User: An arginine on one of the target's helices meets a tyrosine, a methionine and a glutamate from a 63-residue minibinder. The target is an OmpH family outer membrane protein from Burkholderiaceae.

Target sequence: MLTGTFSKHVMCATALAAALFTGIAHAQEARIAAVNSDRILRESVAAQSAQKKLEGEFAKRDKELQGMAQKLKSMSDELDKNGTTMSVSDRAQKQRDLSALDTDFQRKQREFREDLNQRRNEELAAVLERANKVIKQIAEQQHYDLIVQEAVYVSPRIDITDQVLKALAATSNGGTN

Starting binder: MSLSELYREYVAVQRAYYEAYKASFFDAVDDLKGRSKERQERLDALEREMDDLSREIREKLRR

In silico complex, binder last:
């Protein structure tokens, strides 16, 4: 009657089952974290320093434009008040001077607005790039498989925003250049 | 509206634009991600108002 059941097949079956069990366990353990990128850009020292830098860069141009506007208003008032007592040639020259200054003022106003937008986008993109490098470093060091930034809900347990802000502040010079 | 009054109004609108722009500084993240914000709608409206004033100024300068 027989018997012999303790063969290589039993040992192979045990080894295969162990391999499958190990593989299943590894595939099911993902480490996920979340960041609030809006908080990073609003609360970071780097972003607040970028805002101050831009305000300083444009303060002189804002004063220049205010001065030009004051002169345009003054020239307009003079034409309104004294225009009927001026010679025809004096009035025509004043109107040409006003028109020339207005053309320069309107151009400088458009350039000011365009440059504001460009410089803001440049500075905030640079802050975001630094933040992404810090986030990648944290992910590698703490073995995160995925970091999400846009979610309907994030539990406090997986939110690493404060950790990112602290690490970013330690490496950031705030755009003081 | 006189030319002088148009320049005064233009400066007032431009100052409102610059203050609104400073207040919206951190909202640029939503622009980079393609999301709209109500502060951007205000900036767009103020910019349109400045363009309208510029046009009216140019017309008066042509008289």
């Amino acid at each position: 009657m027989l018997t012999g059941t303790f063969s290589k097949h039993v040992m192979c079956a045990t080894a295969l089952a162990a391999a499958l069990f190990t593989g299943i366990a590894h595939a099911q353990e993902a480490r996920i974290a979340a960041v609030n990128s809006d908080r990073i850009l609003r609360e970071s020292v780097a972003a607040q320093s970028a805002q101050k830098k831009l305000e300083g860069e444009f303060a002189k141009r804002d004063k220049e434009l205010q001065g030009m506007a004051q002169k345009l208003k003054s020239m307009s008032d003079e034409l309104d008040k004294n225009g009927t007592t001026m010679s025809v040639s004096d009035r025509a020259q004043k109107q040409r001077d006003l028109s020339a200054l207005d053309t320069d003022f309107q151009r400088k106003q458009r350039e000011f607005r365009e440059d504001l937008n460009q410089r803001r986008n440049e500075e905030l993109a640079a802050v975001l790039e630094r933040a992404n490098k810090v986030i990648k470093q944290i992910a590698e060091q703490q073995h995160y498989d995925l970091i999400v930034q846009e979610a309907v809900y994030v539990s406090p347990r997986i939110d690493i925003t404060d950790q990112v802000l602290k690490a970013l502040a330690a490496t950031s010079n705030g755009g003081t250049n | 509206m006189s030319l002088s009054e148009l320049y005064r109004e233009y400066v007032a609108v431009q100052r409102a634009y610059y203050e609104a722009y400073k207040a919206s500084f951190f909202d640029a993240v939503d622009d980079l991600k393609g999301r709209s914000k109500e502060r951007q709608e205000r900036l767009d409206a103020l910019e349109r108002e400045m363009d309208d004033l510029s046009r009216e100024i140019r017309e008066k300068l042509r008289r």

How does the binder sit?

Expert: Its first helix lies along the target's helices, followed by a loop and a second helix that add contacts. All structures and binding outcomes here are computed estimates, and none has been measured. Each step substitutes binder residues in the best design so far and is compared with it.

User: What comes of alanine in place of Ser54 and lysine in place of Arg58, on the second helix?

Expert: Predicted binding is about the same, so neither is kept. Ala54 loses serine's hydrogen bond to target Gln106, while Lys58 gains a salt bridge to target Asp102 and a hydrogen bond to target Thr103. These may offset each other.

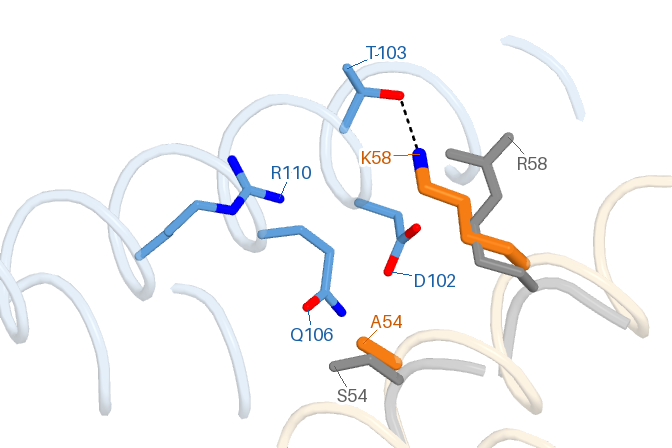
Lysine in place of Arg58 and alanine in place of Ser54 near target Asp102, Thr103 and Gln106, with old side chains gray, new ones orange and target residues blue. Each close-up shows one of several predicted models, with close polar atoms joined by dashes; the text follows the consensus of the predictions, so the two can differ.

User: And threonine in place of Ser54?

Expert: The calculation shows no real preference, and serine stays. Threonine preserves the hydrogen bond to target Gln106 and adds packing against it, apparently to little effect.

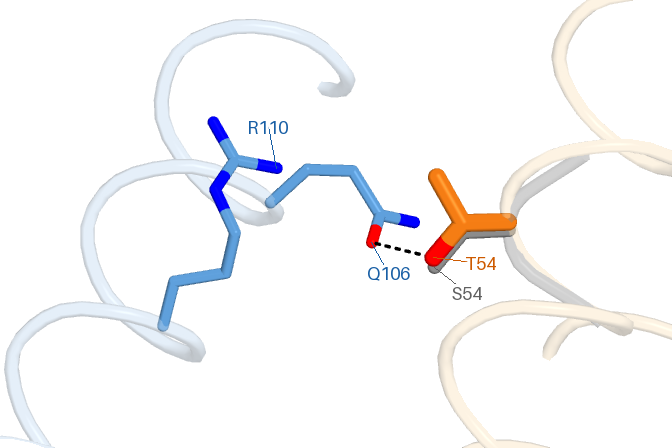
Threonine in place of Ser54, near target Gln106 and Arg110.

User: What about leucine in place of Tyr7, on the first helix, with tryptophan in place of Phe26, in the loop?

Expert: The pair is predicted to impair binding and is dropped. Tyr7 originally touches target Leu72 and hydrogen-bonds to target Asp102, while Phe26 rests on a patch including target Leu41 and Ala47. The variant has no reliable pose, and the two effects cannot be separated.

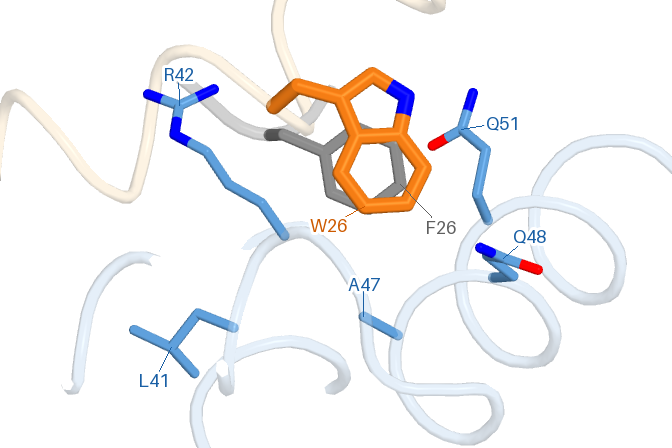
Tryptophan in place of Phe26, near target Leu41, Arg42 and Ala47.

User: Glycine in place of Arg63, the binder's terminal residue?

Expert: Predicted binding hardly changes, so arginine remains. It only grazes target Gln95, and glycine makes no lasting contact, suggesting there is little to lose here.

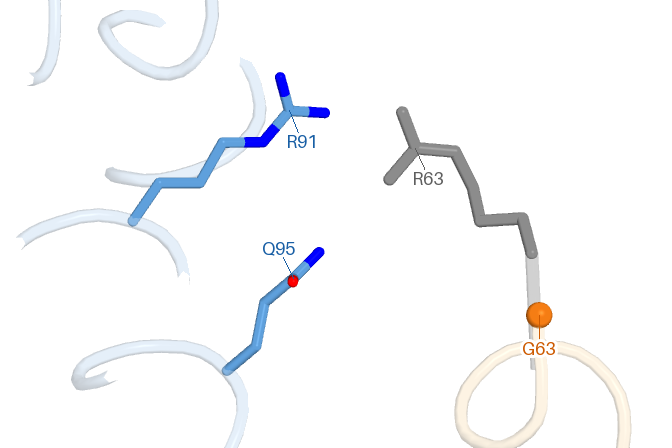
Glycine in place of Arg63, near target Arg91 and Gln95.

User: How about glycine in place of Leu3 and aspartate in place of Glu47, one on each helix?

Expert: This variant is predicted to bind more weakly and is set aside. Leu3 normally lies against target Ser76, and Glu47 forms a salt bridge with target Arg113. Shortening either could sacrifice that contact, but the new pose is too uncertain to tell.

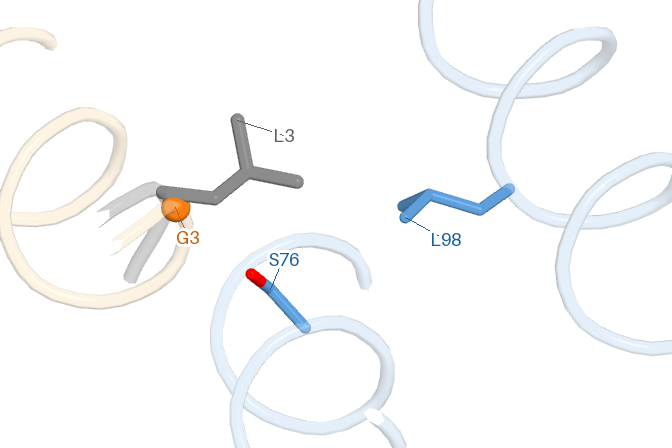
Glycine in place of Leu3, near target Ser76 and Leu98.

User: Leucine in place of Tyr10, on the first helix, with arginine in place of Leu61, on the second?

Expert: The modelled interface holds level, and neither is retained. Leu10 still touches target Phe105 but loses tyrosine's contacts with target Gln106 and Gln109. Arg61 trades packing on target Leu98 for a hydrogen bond to target Ser99 and a salt bridge to target Asp102.

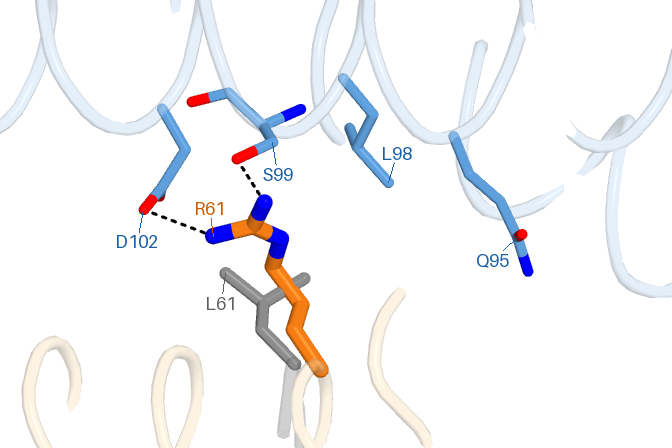
Arginine in place of Leu61, near target Leu98, Ser99 and Asp102.

User: What of asparagine in place of Asp27, in the loop, and isoleucine in place of Met50, on the second helix?

Expert: Predicted binding is essentially unchanged, and both are left behind. Asp27's faint contact with target Arg42 disappears, and Ile50 scarcely reaches target Arg113, against which methionine nestles. Neither contact seems decisive.

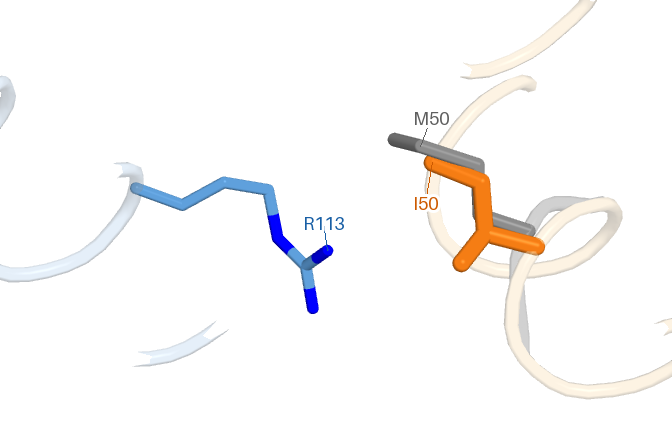
Isoleucine in place of Met50, near target Arg113.

User: Histidine in place of Gln14, midway along the first helix, with threonine in place of Asp27?

Expert: Together they are predicted to improve binding greatly, and both enter the best design so far. Gln14 simply leans on target Gln109, whereas His14 hydrogen-bonds to target Asp62 and Gln109 and packs against target Phe112. A ring that can donate and accept hydrogen bonds plausibly suits this mixed surface. Binder Tyr10 also gains a hydrogen bond to target Gln109, and binder Arg58 a salt bridge to target Asp102. Thr27 has no stable target contact, but neither substitution is tested alone, so the credit stays shared.

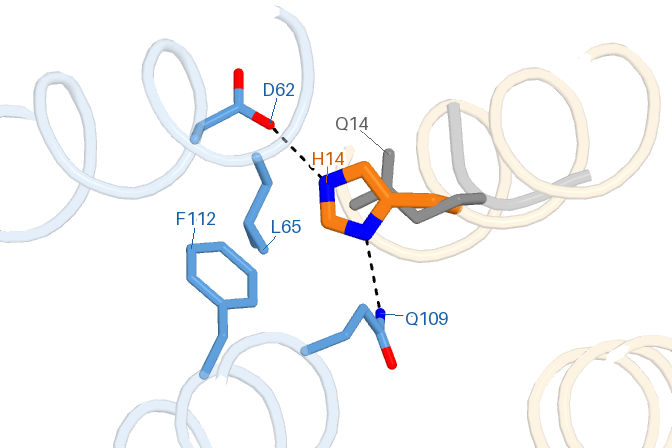
Histidine in place of Gln14, near target Asp62, Gln109 and Phe112.

User: What does arginine in place of Leu61 do on its own?

Expert: Predicted binding is weaker, so leucine stays. Arginine again bonds to target Ser99 and Asp102, but contact with target Leu98 goes, as does binder Arg58's salt bridge. The two arginines may compete for one aspartate.

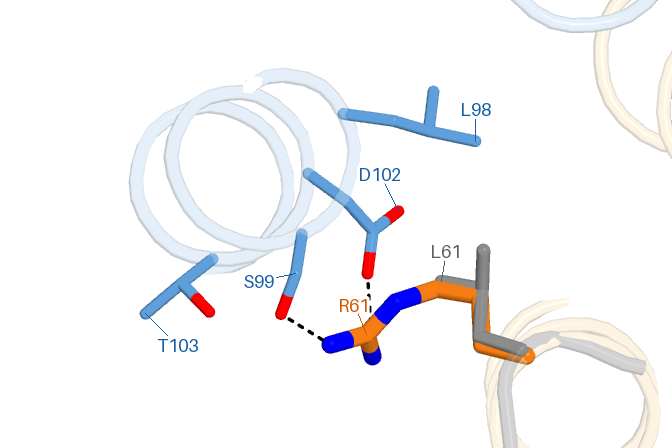
Arginine in place of Leu61, near target Leu98, Ser99 and Asp102.

User: Isoleucine in place of Tyr17, on the first helix?

Expert: The modelled interface deteriorates sharply, and Tyr17 remains. Both side chains touch target Arg113, but isoleucine has no aromatic face to offer the arginine, which may matter. Binder Tyr10 and Tyr21 also lose hydrogen bonds to target Gln109 and Asn117, respectively.

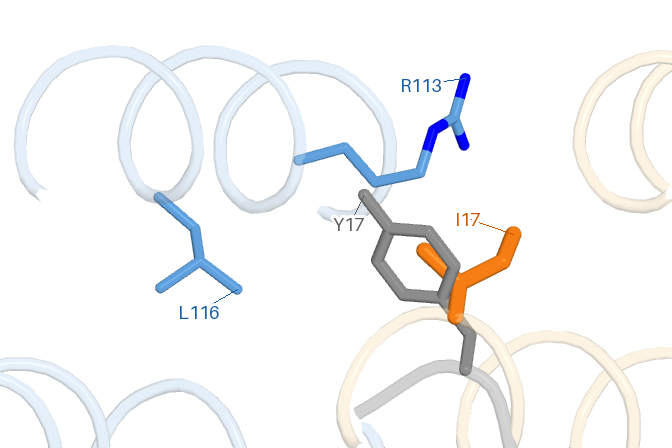
Isoleucine in place of Tyr17, near target Arg113 and Leu116.

User: And arginine in place of Phe25, in the loop?

Expert: The calculation rates them about equally, and phenylalanine is retained. Its packing against target Gln51, Leu54 and Arg120 gives way to a backbone hydrogen bond with that arginine. Binder Phe26 picks up contact with target Arg120, perhaps compensating.

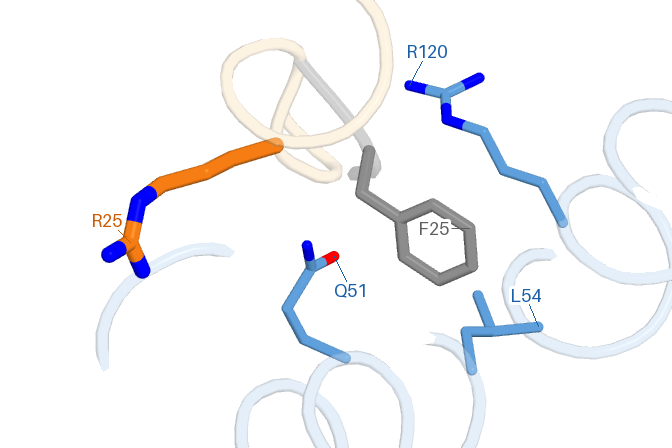
Arginine in place of Phe25, near target Gln51, Leu54 and Arg120.

User: How does tryptophan in place of Tyr7 fare?

Expert: It is strongly disfavored by the calculation and discarded. Tyrosine fits against target Leu72 and Lys73, hydrogen-bonding to target Asp102. Tryptophan is bulkier and lacks the hydroxyl, though without a trustworthy pose either explanation is tentative.

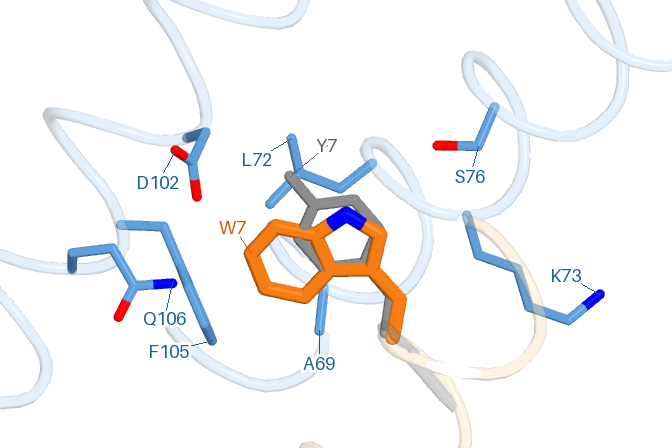
Tryptophan in place of Tyr7, near target Leu72, Lys73 and Asp102.

User: Asparagine in place of Phe26?

Expert: The binder is predicted to bind more weakly, so Phe26 stays. Its ring covers target Leu41 and Gln51, whereas the small, polar asparagine merely brushes target Arg42. Lost hydrophobic packing is a likely cause.

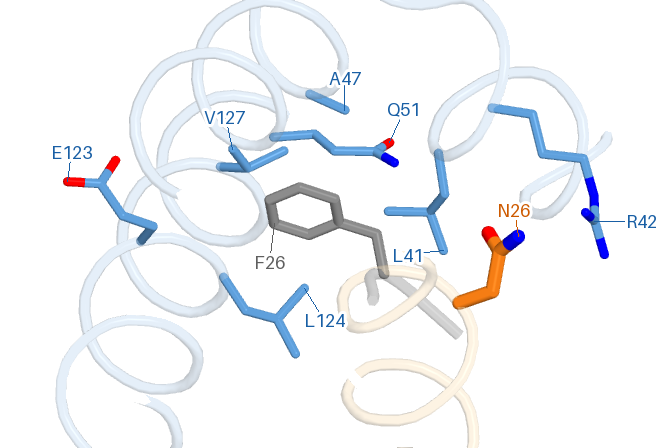
Asparagine in place of Phe26, near target Leu41, Arg42 and Gln51.

User: What about histidine in place of Leu3 with methionine in place of Phe26?

Expert: Predicted binding is much weaker, and both are rejected. The original contacts with target Ser76, Leu41 and Gln51 may be disturbed, but no dependable pose emerges, and neither substitution can be singled out.

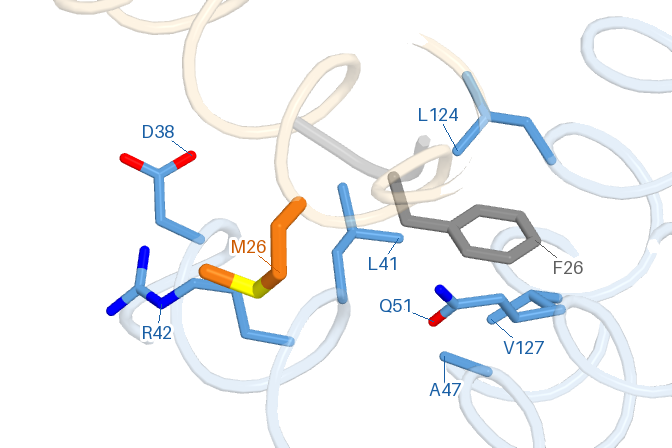
Methionine in place of Phe26, laid onto the earlier design's pose near target Leu41 and Gln51.

User: Phenylalanine in place of Tyr18, on the first helix?

Expert: This is predicted to improve binding, and Phe18 joins the best design so far. Both rings contact target Phe58, Asp62, Phe112 and Leu116, so the contacts alone do not explain the gain. Tyrosine's hydroxyl makes no hydrogen bond to the target here, and removing it probably suits the mostly hydrophobic surroundings.

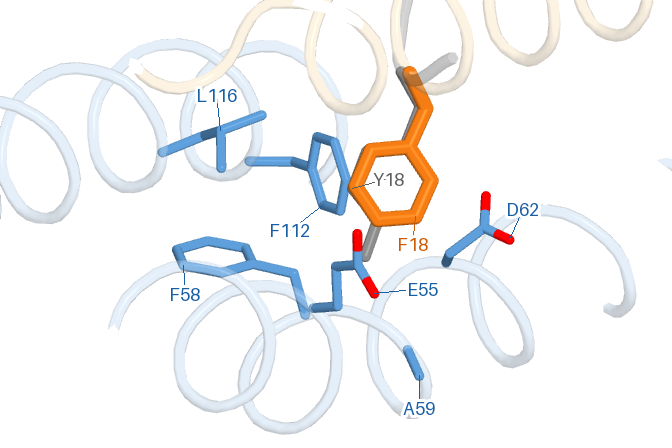
Phenylalanine in place of Tyr18, near target Phe58, Asp62, Phe112 and Leu116.

User: And phenylalanine in place of Tyr21, one turn along?

Expert: Predicted binding is far weaker, so tyrosine is kept. The ring still lies against target Leu116 and Arg120 but cannot hydrogen-bond to target Asn117. Although binder Tyr17 picks up a bond to that asparagine, Tyr21's hydroxyl appears hard to replace.

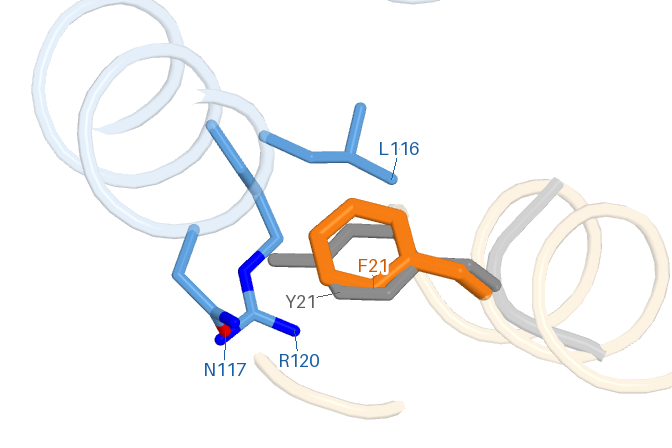
Phenylalanine in place of Tyr21, near target Leu116, Asn117 and Arg120.

User: With Phe18 present, what does arginine in place of Leu61 do?

Expert: It is disfavored by the calculation and not adopted. Arginine again exchanges target Leu98 for bonds to target Ser99 and Asp102. Binder Arg58's salt bridge is already absent, so competition cannot be the whole explanation. Lost hydrophobic contact may contribute, although the earlier pairing with Leu10 shows no net cost.

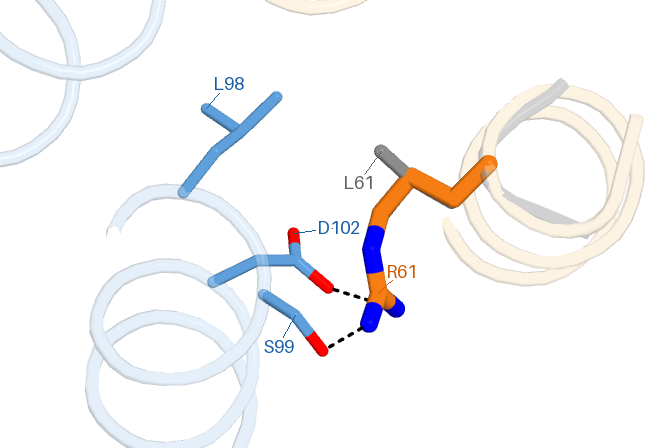
Arginine in place of Leu61, near target Leu98, Ser99 and Asp102.

User: Threonine in place of Tyr10?

Expert: The modelled interface deteriorates greatly, and Tyr10 stays. Threonine touches only target Phe105, losing tyrosine's hydrogen bonds to target Gln106 and Gln109, while binder His14 also loses its bond to the latter. Leu10 makes similarly reduced contact yet is tolerated alongside Arg61, so the cost may depend on His14's network, or on threonine's small size and poor fit to helices.

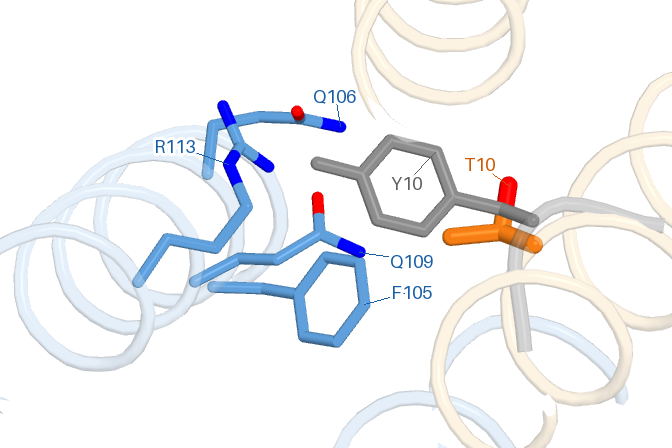
Threonine in place of Tyr10, near target Phe105, Gln106 and Gln109.

User: Which design comes out best overall?

Expert: The one carrying His14, Phe18 and Thr27, which is predicted to bind far more tightly than the start, with a confidently modelled interface.

Final binder: MSLSELYREYVAVHRAYFEAYKASFFTAVDDLKGRSKERQERLDALEREMDDLSREIREKLRR

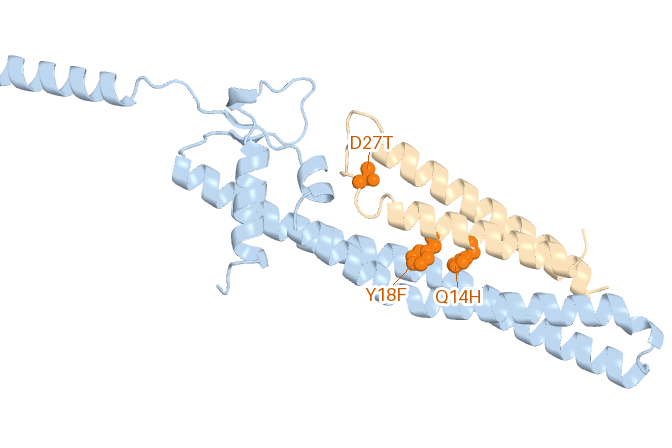
The whole final complex, with the target pale blue, the binder pale orange and side chains that differ from the start as orange spheres.

User: What does this target want from a binder?

Expert: The predictions favor a row of rings along the binder's first helix, each matched to its surroundings. Tyrosines at 7, 10 and 21 combine packing with hydrogen bonds to the target's Asp102, Gln106 and Gln109, and Asn117, respectively. Tyr17 lies against target Arg113, and position 18 prefers phenylalanine beside target Phe58, Phe112 and Leu116. His14, favored together with Thr27, links target Asp62 and Gln109.

Beyond that helix, the calculation favors hydrophobic side chains at binder position 26, phenylalanine by target Leu41, and at 61, leucine by target Leu98. Binder positions 25, 54 and 63 tolerate the substitutions tried. The predictions argue against enlarging Tyr7, shrinking Tyr10 to threonine, removing Tyr17's ring or Tyr21's hydroxyl, and trading the hydrophobic contacts at 26 or 61 for polar ones.